The target is an ArsR/SmtB family transcription factor from Sneathiella.

Target sequence: MDTVHIAQTLAELGHQTRLEIFRTLVKAGPAGLSIGDIGSKLGVPASTLGFHIKGLVSVGLISQEKQGRAVICRPELAALTTVIRNLEAECCSEMAVLETEKEEA

Starting binder: SRERARREIEREYSHAVEEVLREGFSDRQVYAFRDFLLEEIEKMRRAGEISEEEYEIRREVVDEVVEEALRRRRERQ

The two are predicted to dock like this:
Amino acid sequence: MDTVHIAQTLAELGHQTRLEIFRTLVKAGPAGLSIGDIGSKLGVPASTLGFHIKGLVSVGLISQEKQGRAVICRPELAALTTVIRNLEAECCSEMAVLETEKEEA
Amino acid sequence: SRERARREIEREYSHAVEEVLREGFSDRQVYAFRDFLLEEIEKMRRAGEISEEEYEIRREVVDEVVEEALRRRRERQ
């Protein structure tokens, strides 16, 4: 996973409304919520809700599926987990190298 | 009336743009929001949900509201 994608994913969650949308979908579970339900639960105006959801979809944190006239949003936890694990692996690898060099000295 | 309808549209889009600004979006991101709104207005027109007159009014208002909001933010900085 490249640095650009990691940065974009983290930037999307750095917006308060977008973070709240993501957390609300996580609480709802795999069944997801319609866009209308998300707006009602969070009190987000319809005019901006679609924009926020589009941002989360663009980085893979949310998926959408049409079910009749409704659009159902679901969280993609694997996308977030992958970003977090990628950052942890890079940090821990660098620390382990430093620890090894210290002991040899 | 036409003037009342335009003022209601102005309030609607002004509120939406203010919400985006409050979240700390950059100028580039606010222009992305403008483009999103213009696309939504185009969809409404194609679906027959608004008249050609309302379509033109909404496009004009979105552009005006975004430029005014960004102008005011830059003056504060």

Every structure and binding effect described here comes from prediction, and none from measurement.

## Candidate 1

We begin with F25→N/Q29→W/D35→E, one swap in the binder's loop and two in its second helix. The starting design cannot be placed reliably on the target, so the old residues have no known partners.

Predicted affinity increases, and this candidate becomes our reference, the design to beat. W29 lies against target E12, G14, H15, R18 and F51, N25 meets target H15, and E35 has no lasting partner. Tryptophan's broad ring plausibly anchors the binder, although three simultaneous swaps leave the credit uncertain.

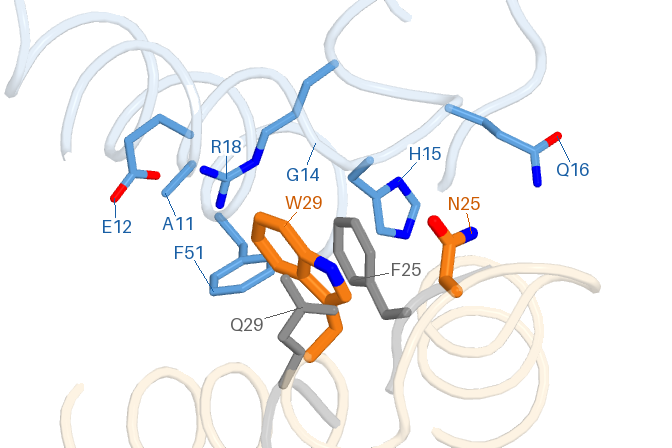
Q29→W and F25→N near target E12, G14, H15, R18 and F51, with the old binder overlaid on the new pose, old side chains gray, new ones orange and target residues blue. Only one of the repeated predictions is pictured each time, with dashes for its possible hydrogen bonds; a bond that most other predictions lack is treated as absent in the text.

## Candidate 2

Next comes G24→N/L37→A. The binder's loop glycine only grazes target Q16, and L37, in helix 2, brushes target S47.

The candidate ranks far lower, with no dependable binding position. Such faint contacts hardly explain that. Perhaps the loop needs glycine's flexibility, or the binder's fold needs leucine's bulk.

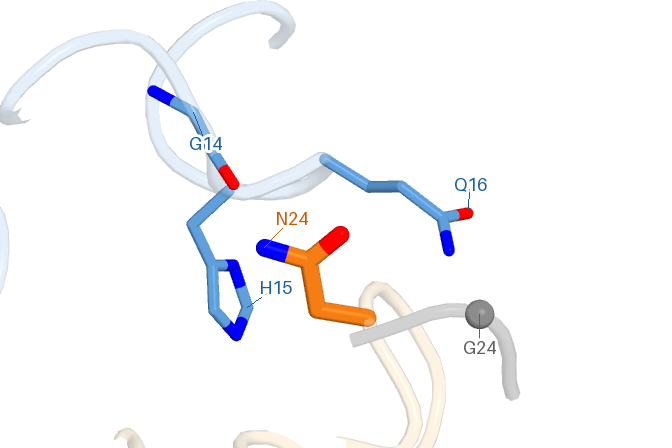
G24→N overlaid on the reference pose, near target G14, H15 and Q16.

## Candidate 3

Now consider E23→L/W29→F/F36→V. Binder E23 makes a hydrogen bond involving backbone with target Q16, W29 covers the patch around target H15 and R18, and F36 rests on target G50, F51 and K54.

Together these swaps are predicted to diminish binding sharply, and the placement becomes uncertain. Both aromatic side chains shrink, so lost surface coverage is a reasonable suspect.

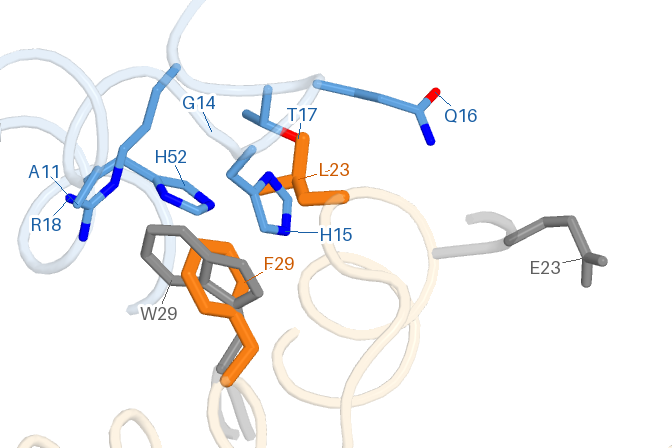
W29→F and E23→L overlaid on the reference pose, near target G14, H15, Q16, T17 and R18.

## Candidate 4

With A16→L/E56→R we turn to the binder's first and third helices. A16 has a backbone hydrogen bond with target T48, while E56 makes no persistent contact.

This pair scores far below the reference and yields no trustworthy complex. One swap adds bulk at the interface and the other reverses a charge outside it, and we cannot separate their effects.

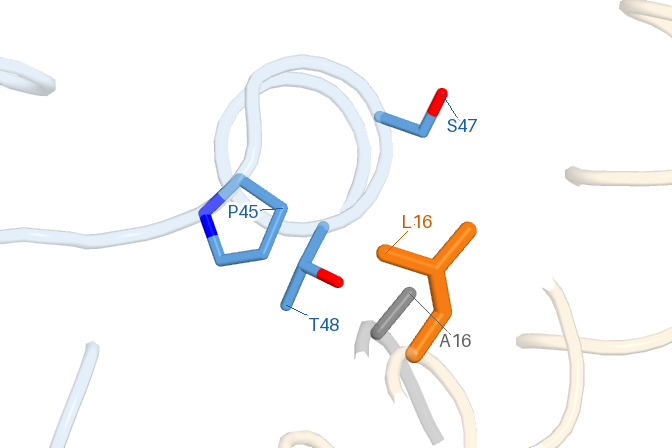
A16→L beside target P45, S47 and T48.

## Candidate 5

Here we have A16→N/F33→Y/L37→Q. Besides A16's bond to target T48, this involves binder F33, which leans on target S47, T48 and F51, and L37, which skims target S47.

Predicted affinity decreases steeply, and the binder has no clear seat. All three swaps add polar groups, which may be costly to bury without hydrogen-bond partners.

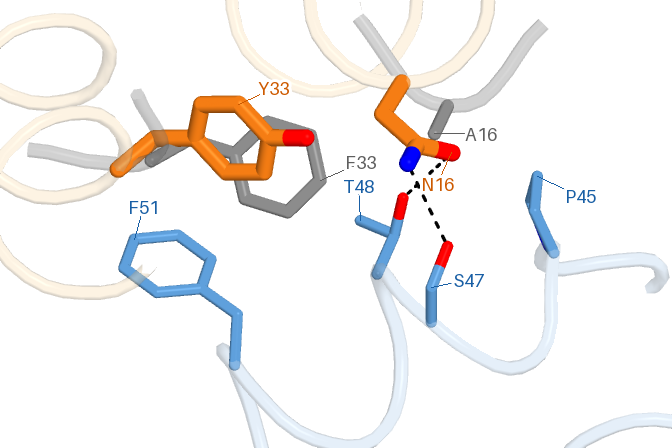
A16→N and F33→Y near target P45, S47, T48 and F51.

## Candidate 6

A16→L/F36→L puts leucine at two binder positions, one facing target T48 and the other lying over target G50, F51 and K54.

The result ranks far below the reference, without a credible pose. Glycine has no side chain, so target G50 may leave a flat spot that suits a ring better than a branched leucine. The accompanying swap at 16 keeps that a guess.

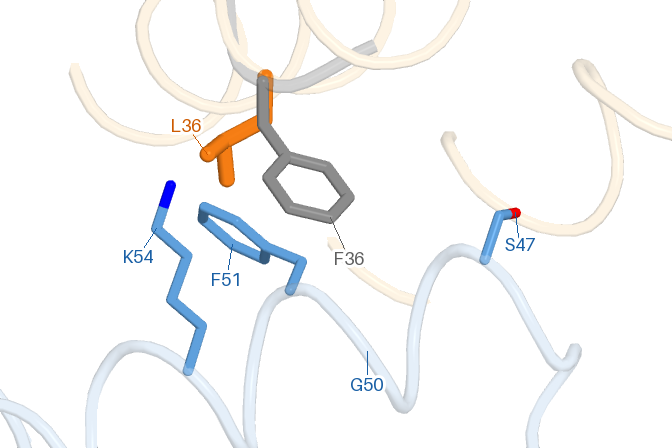
F36→L overlaid on the reference pose, near target S47, G50, F51 and K54.

## Candidate 7

Take H15→Y/A16→S/W29→L. The binder's own H15 sits against target P45, A16 bonds to target T48, and W29 spans the patch from target E12 to R18, along with F51.

A large drop in binding is predicted, and no convincing arrangement emerges. Like phenylalanine earlier, leucine may be too small to replace tryptophan, though the helix 1 swaps could also contribute.

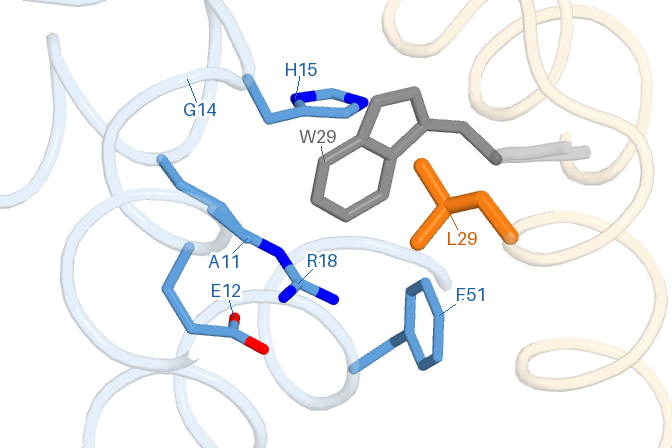
W29→L near target E12, G14, H15, R18 and F51.

## Candidate 8

Now we try A16→L/A32→S/L38→F. Binder A16 has its backbone bond with target T48, A32 touches target F51, and L38 has no regular partner on the target.

This combination scores above the reference and replaces it. L16 keeps the bond and adds contact with target P45 and S47. S32 still meets target F51, and F38 stays out of the interface. Meanwhile, binder R22 stops resting against target Q16, and F33 leaves target S47.

Leucine's extra nonpolar surface may help, but the same swap appears in two much weaker candidates, so its companions evidently matter.

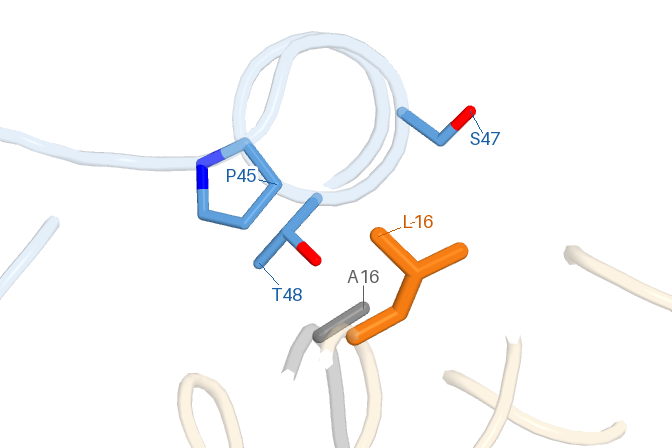
A16→L next to target P45, S47 and T48.

## Candidate 9

E12→K/K43→L reverses a charge in binder helix 1 and removes one in helix 2. Neither original residue consistently touches the target.

Predicted affinity decreases. The new side chains find no partners either, but the interface shifts. Binder E23 gains a hydrogen bond to target H52, while binder H15 and L16 lose target P45, and L16 loses its bond to target T48. Helix 1 seems less well seated, for reasons the contacts do not reveal.

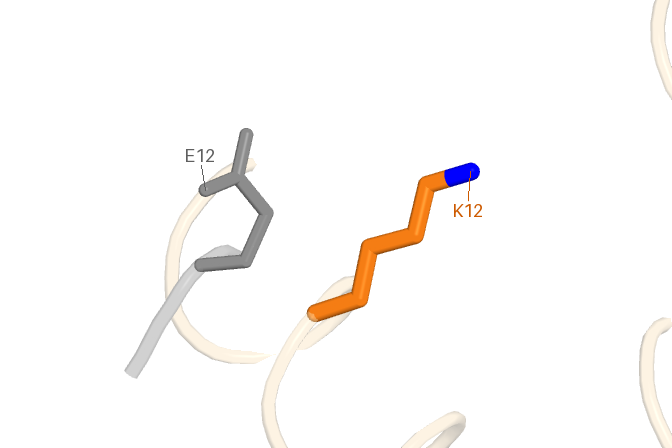
E12→K on the binder, with no target residue near enough to draw.

## Candidate 10

Our next set is L16→N/R22→N/E23→I. Binder L16 contacts target P45, S47 and T48. In the loop, R22 hydrogen-bonds to target Q16 and T17 and forms a salt bridge with target E20, while E23 has its backbone bond with target Q16.

The candidate ranks much lower and cannot be positioned with confidence. Asparagine lacks arginine's charge and reach, and also leucine's greasy surface, so two parts of the interface probably suffer at once.

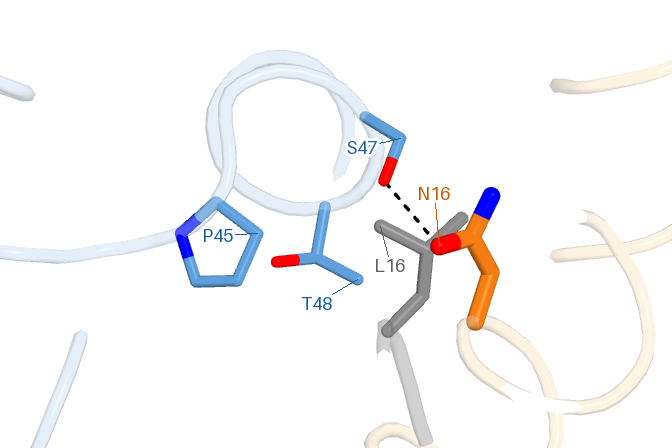
L16→N beside target P45, S47 and T48.

## Candidate 11

E23→S/F33→L/F36→D alters the binder's loop residue at target Q16 and both phenylalanines around target F51. F33 also touches target T48, and F36 reaches target G50 and K54.

These swaps are predicted to diminish binding greatly, leaving the pose unresolved. Aspartate could in principle pair with target K54, but that would probably be poor compensation for losing two rings and putting a charge beside target F51.

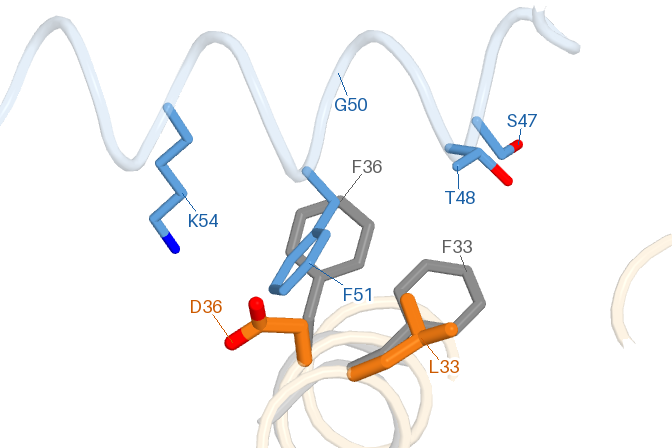
F36→D and F33→L overlaid on the reference pose, near target T48, G50, F51 and K54.

## Candidate 12

V17→I/K43→L/E56→R makes one swap in each binder helix, all at positions without sustained target contact.

It ranks higher, and we carry all three forward. None of the new side chains engages the target, yet helix 1 shifts. Binder E12 gains a backbone hydrogen bond with target S47, Y13 settles against that serine, and binder H15 hydrogen-bonds to target T48. In exchange, L16 lets go of target P45 and S47, and E19 of target P45.

The effect is presumably indirect, through the binder's own shape. K43→L and E56→R have each appeared in a weaker candidate, so again context counts.

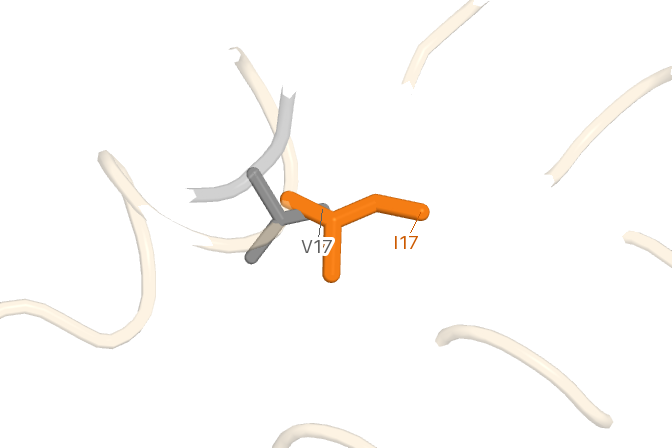
V17→I on the binder, with no target residue close enough to show.

## Candidate 13

Consider E12→K/Y13→L/F36→L. Binder E12 and Y13 both meet target S47, and F36 still covers target G50, F51 and K54.

Predicted affinity decreases markedly, with no reliable docking. This is another heavy loss involving leucine at 36, which strengthens the case for a ring there, although removing the tyrosine may matter too.

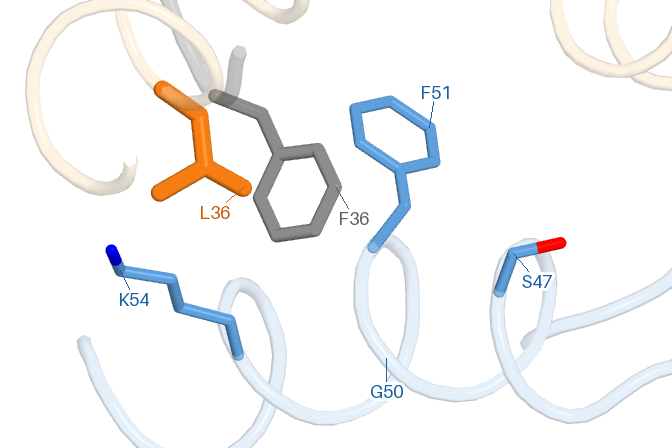
F36→L overlaid on the reference pose, beside target G50, F51 and K54.

## Candidate 14

Then there is H15→W/S32→F/F33→L. Binder H15 nestles against target P45 and T48, hydrogen-bonding to the latter. S32 lies against target F51, which F33 now touches only lightly.

This one scores far below the reference, and its placement is doubtful. Crowding is a plausible cause. Position 32 has worked with small alanine and serine, and tryptophan at 15, like tyrosine before, may not fit where histidine does.

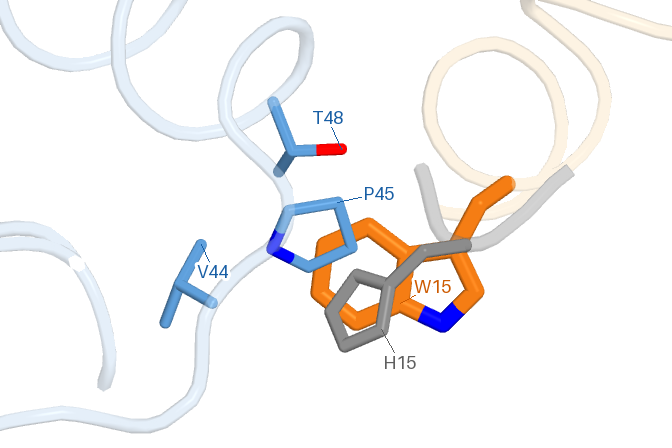
H15→W near target V44, P45 and T48.

## Candidate 15

E12→K/V20→L stays within binder helix 1. E12 rests against target S47 and shares a backbone hydrogen bond with it, while V20 has no enduring target contact.

The pair is predicted to boost binding and becomes the reference. K12 preserves both interactions, as a backbone bond can survive a change of side chain, and L20 stays off the target. Binder W29 picks up target E12 and releases target F51, which F33 now engages more fully. Binder E19 no longer leans on target H52.

Leucine may adjust how the binder's helices fit together. Lysine at 12 also appears in two weaker candidates, so it is no general advantage.

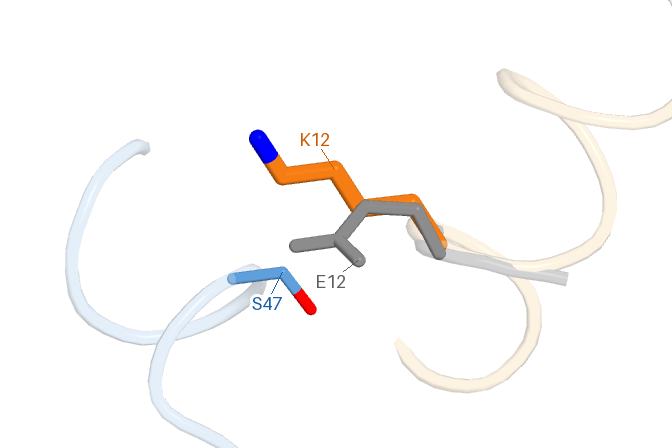
E12→K beside target S47.

## Candidate 16

Now for Y13→A/N25→H/F36→V. Binder Y13 contacts target S47, N25 just brushes target H15, and F36 lies across target G50, F51 and K54.

The ranking falls a long way, and no pose can be trusted. Trimming two aromatic side chains probably leaves too little surface against this target helix.

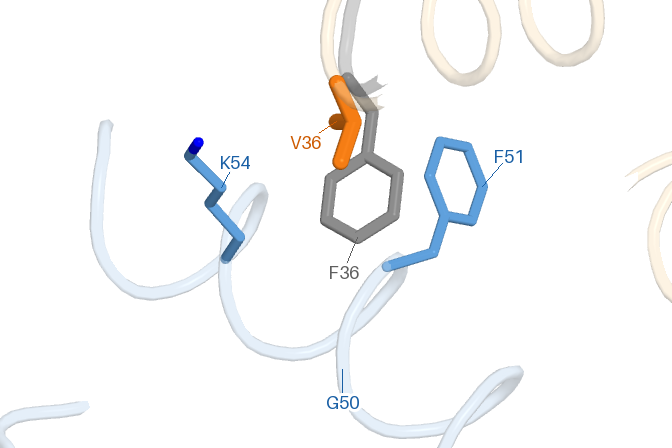
F36→V overlaid on the reference pose, near target G50, F51 and K54.

## Candidate 17

L16→N/N25→E changes the binder leucine that touches target T48 and F51, with a backbone bond to T48, and the loop asparagine at the edge of target H15.

It scores far below the reference, though the complex can still be modelled. N16 stays against target T48 and hydrogen-bonds to its backbone, but no longer contacts target F51, and E25 has no stable partner. Binder E19 loses contact with target H15, and binder R28 loses its salt bridge to target E12.

A polar bond apparently does not make up for the lost packing, although the new negative charge in the loop may share the blame.

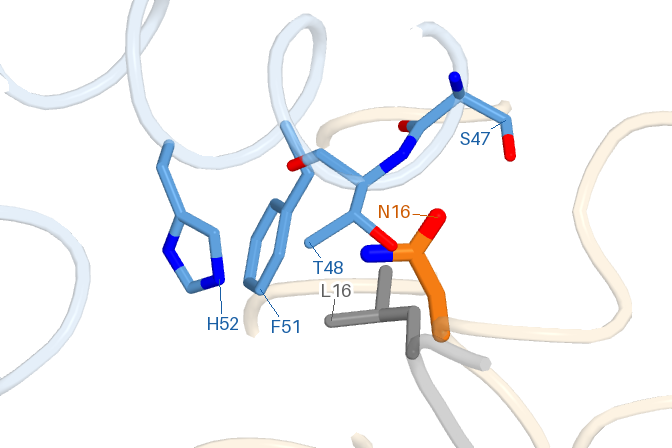
L16→N near target S47, T48, F51 and H52.

## What this target wants

The best design overall is candidate 15, which ranks far above the start and has a confidently predicted interface. It carries the swaps from candidates 1, 8, 12 and 15.

Final binder: SRERARREIERKYSHLIEELLREGNSDRWVYSFREFLFEEIELMRRAGEISEEEYRIRREVVDEVVEEALRRRRERQ

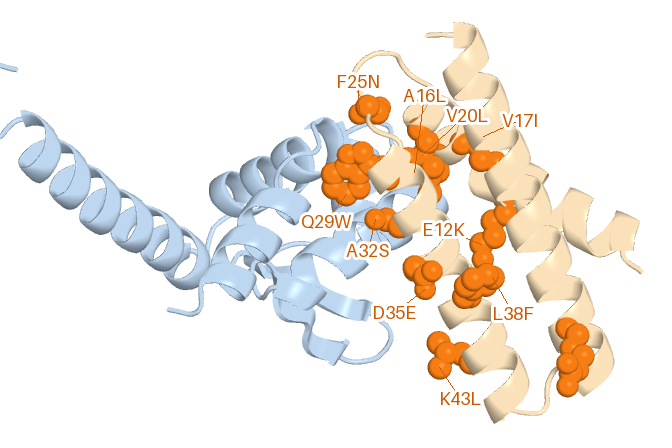
The whole final complex, with the target pale blue, the binder pale orange and side chains that differ from the start as orange spheres.

The predictions favor a largely nonpolar cluster around target F51: leucine at binder position 16, a small residue at 32, and phenylalanines at 33 and 36, with F36 also covering target G50 and K54. They also favor tryptophan at 29, against target E12, H15 and R18.

Along binder helix 1, K12 and Y13 meet target S47, and a compact histidine at 15 fits target P45 and T48. Polar links complete the modelled interface. Binder E19 hydrogen-bonds to target T17 and H52, while R28 and E39 form salt bridges with target E12 and K54, respectively.

The predictions argue against shrinking the aromatics at binder positions 13, 29, 33 and 36, enlarging 15 or 32, making 16 polar, or disturbing loop positions 22 to 24. Because every candidate combines swaps, these remain inferences, and residues away from the interface can change the ranking too.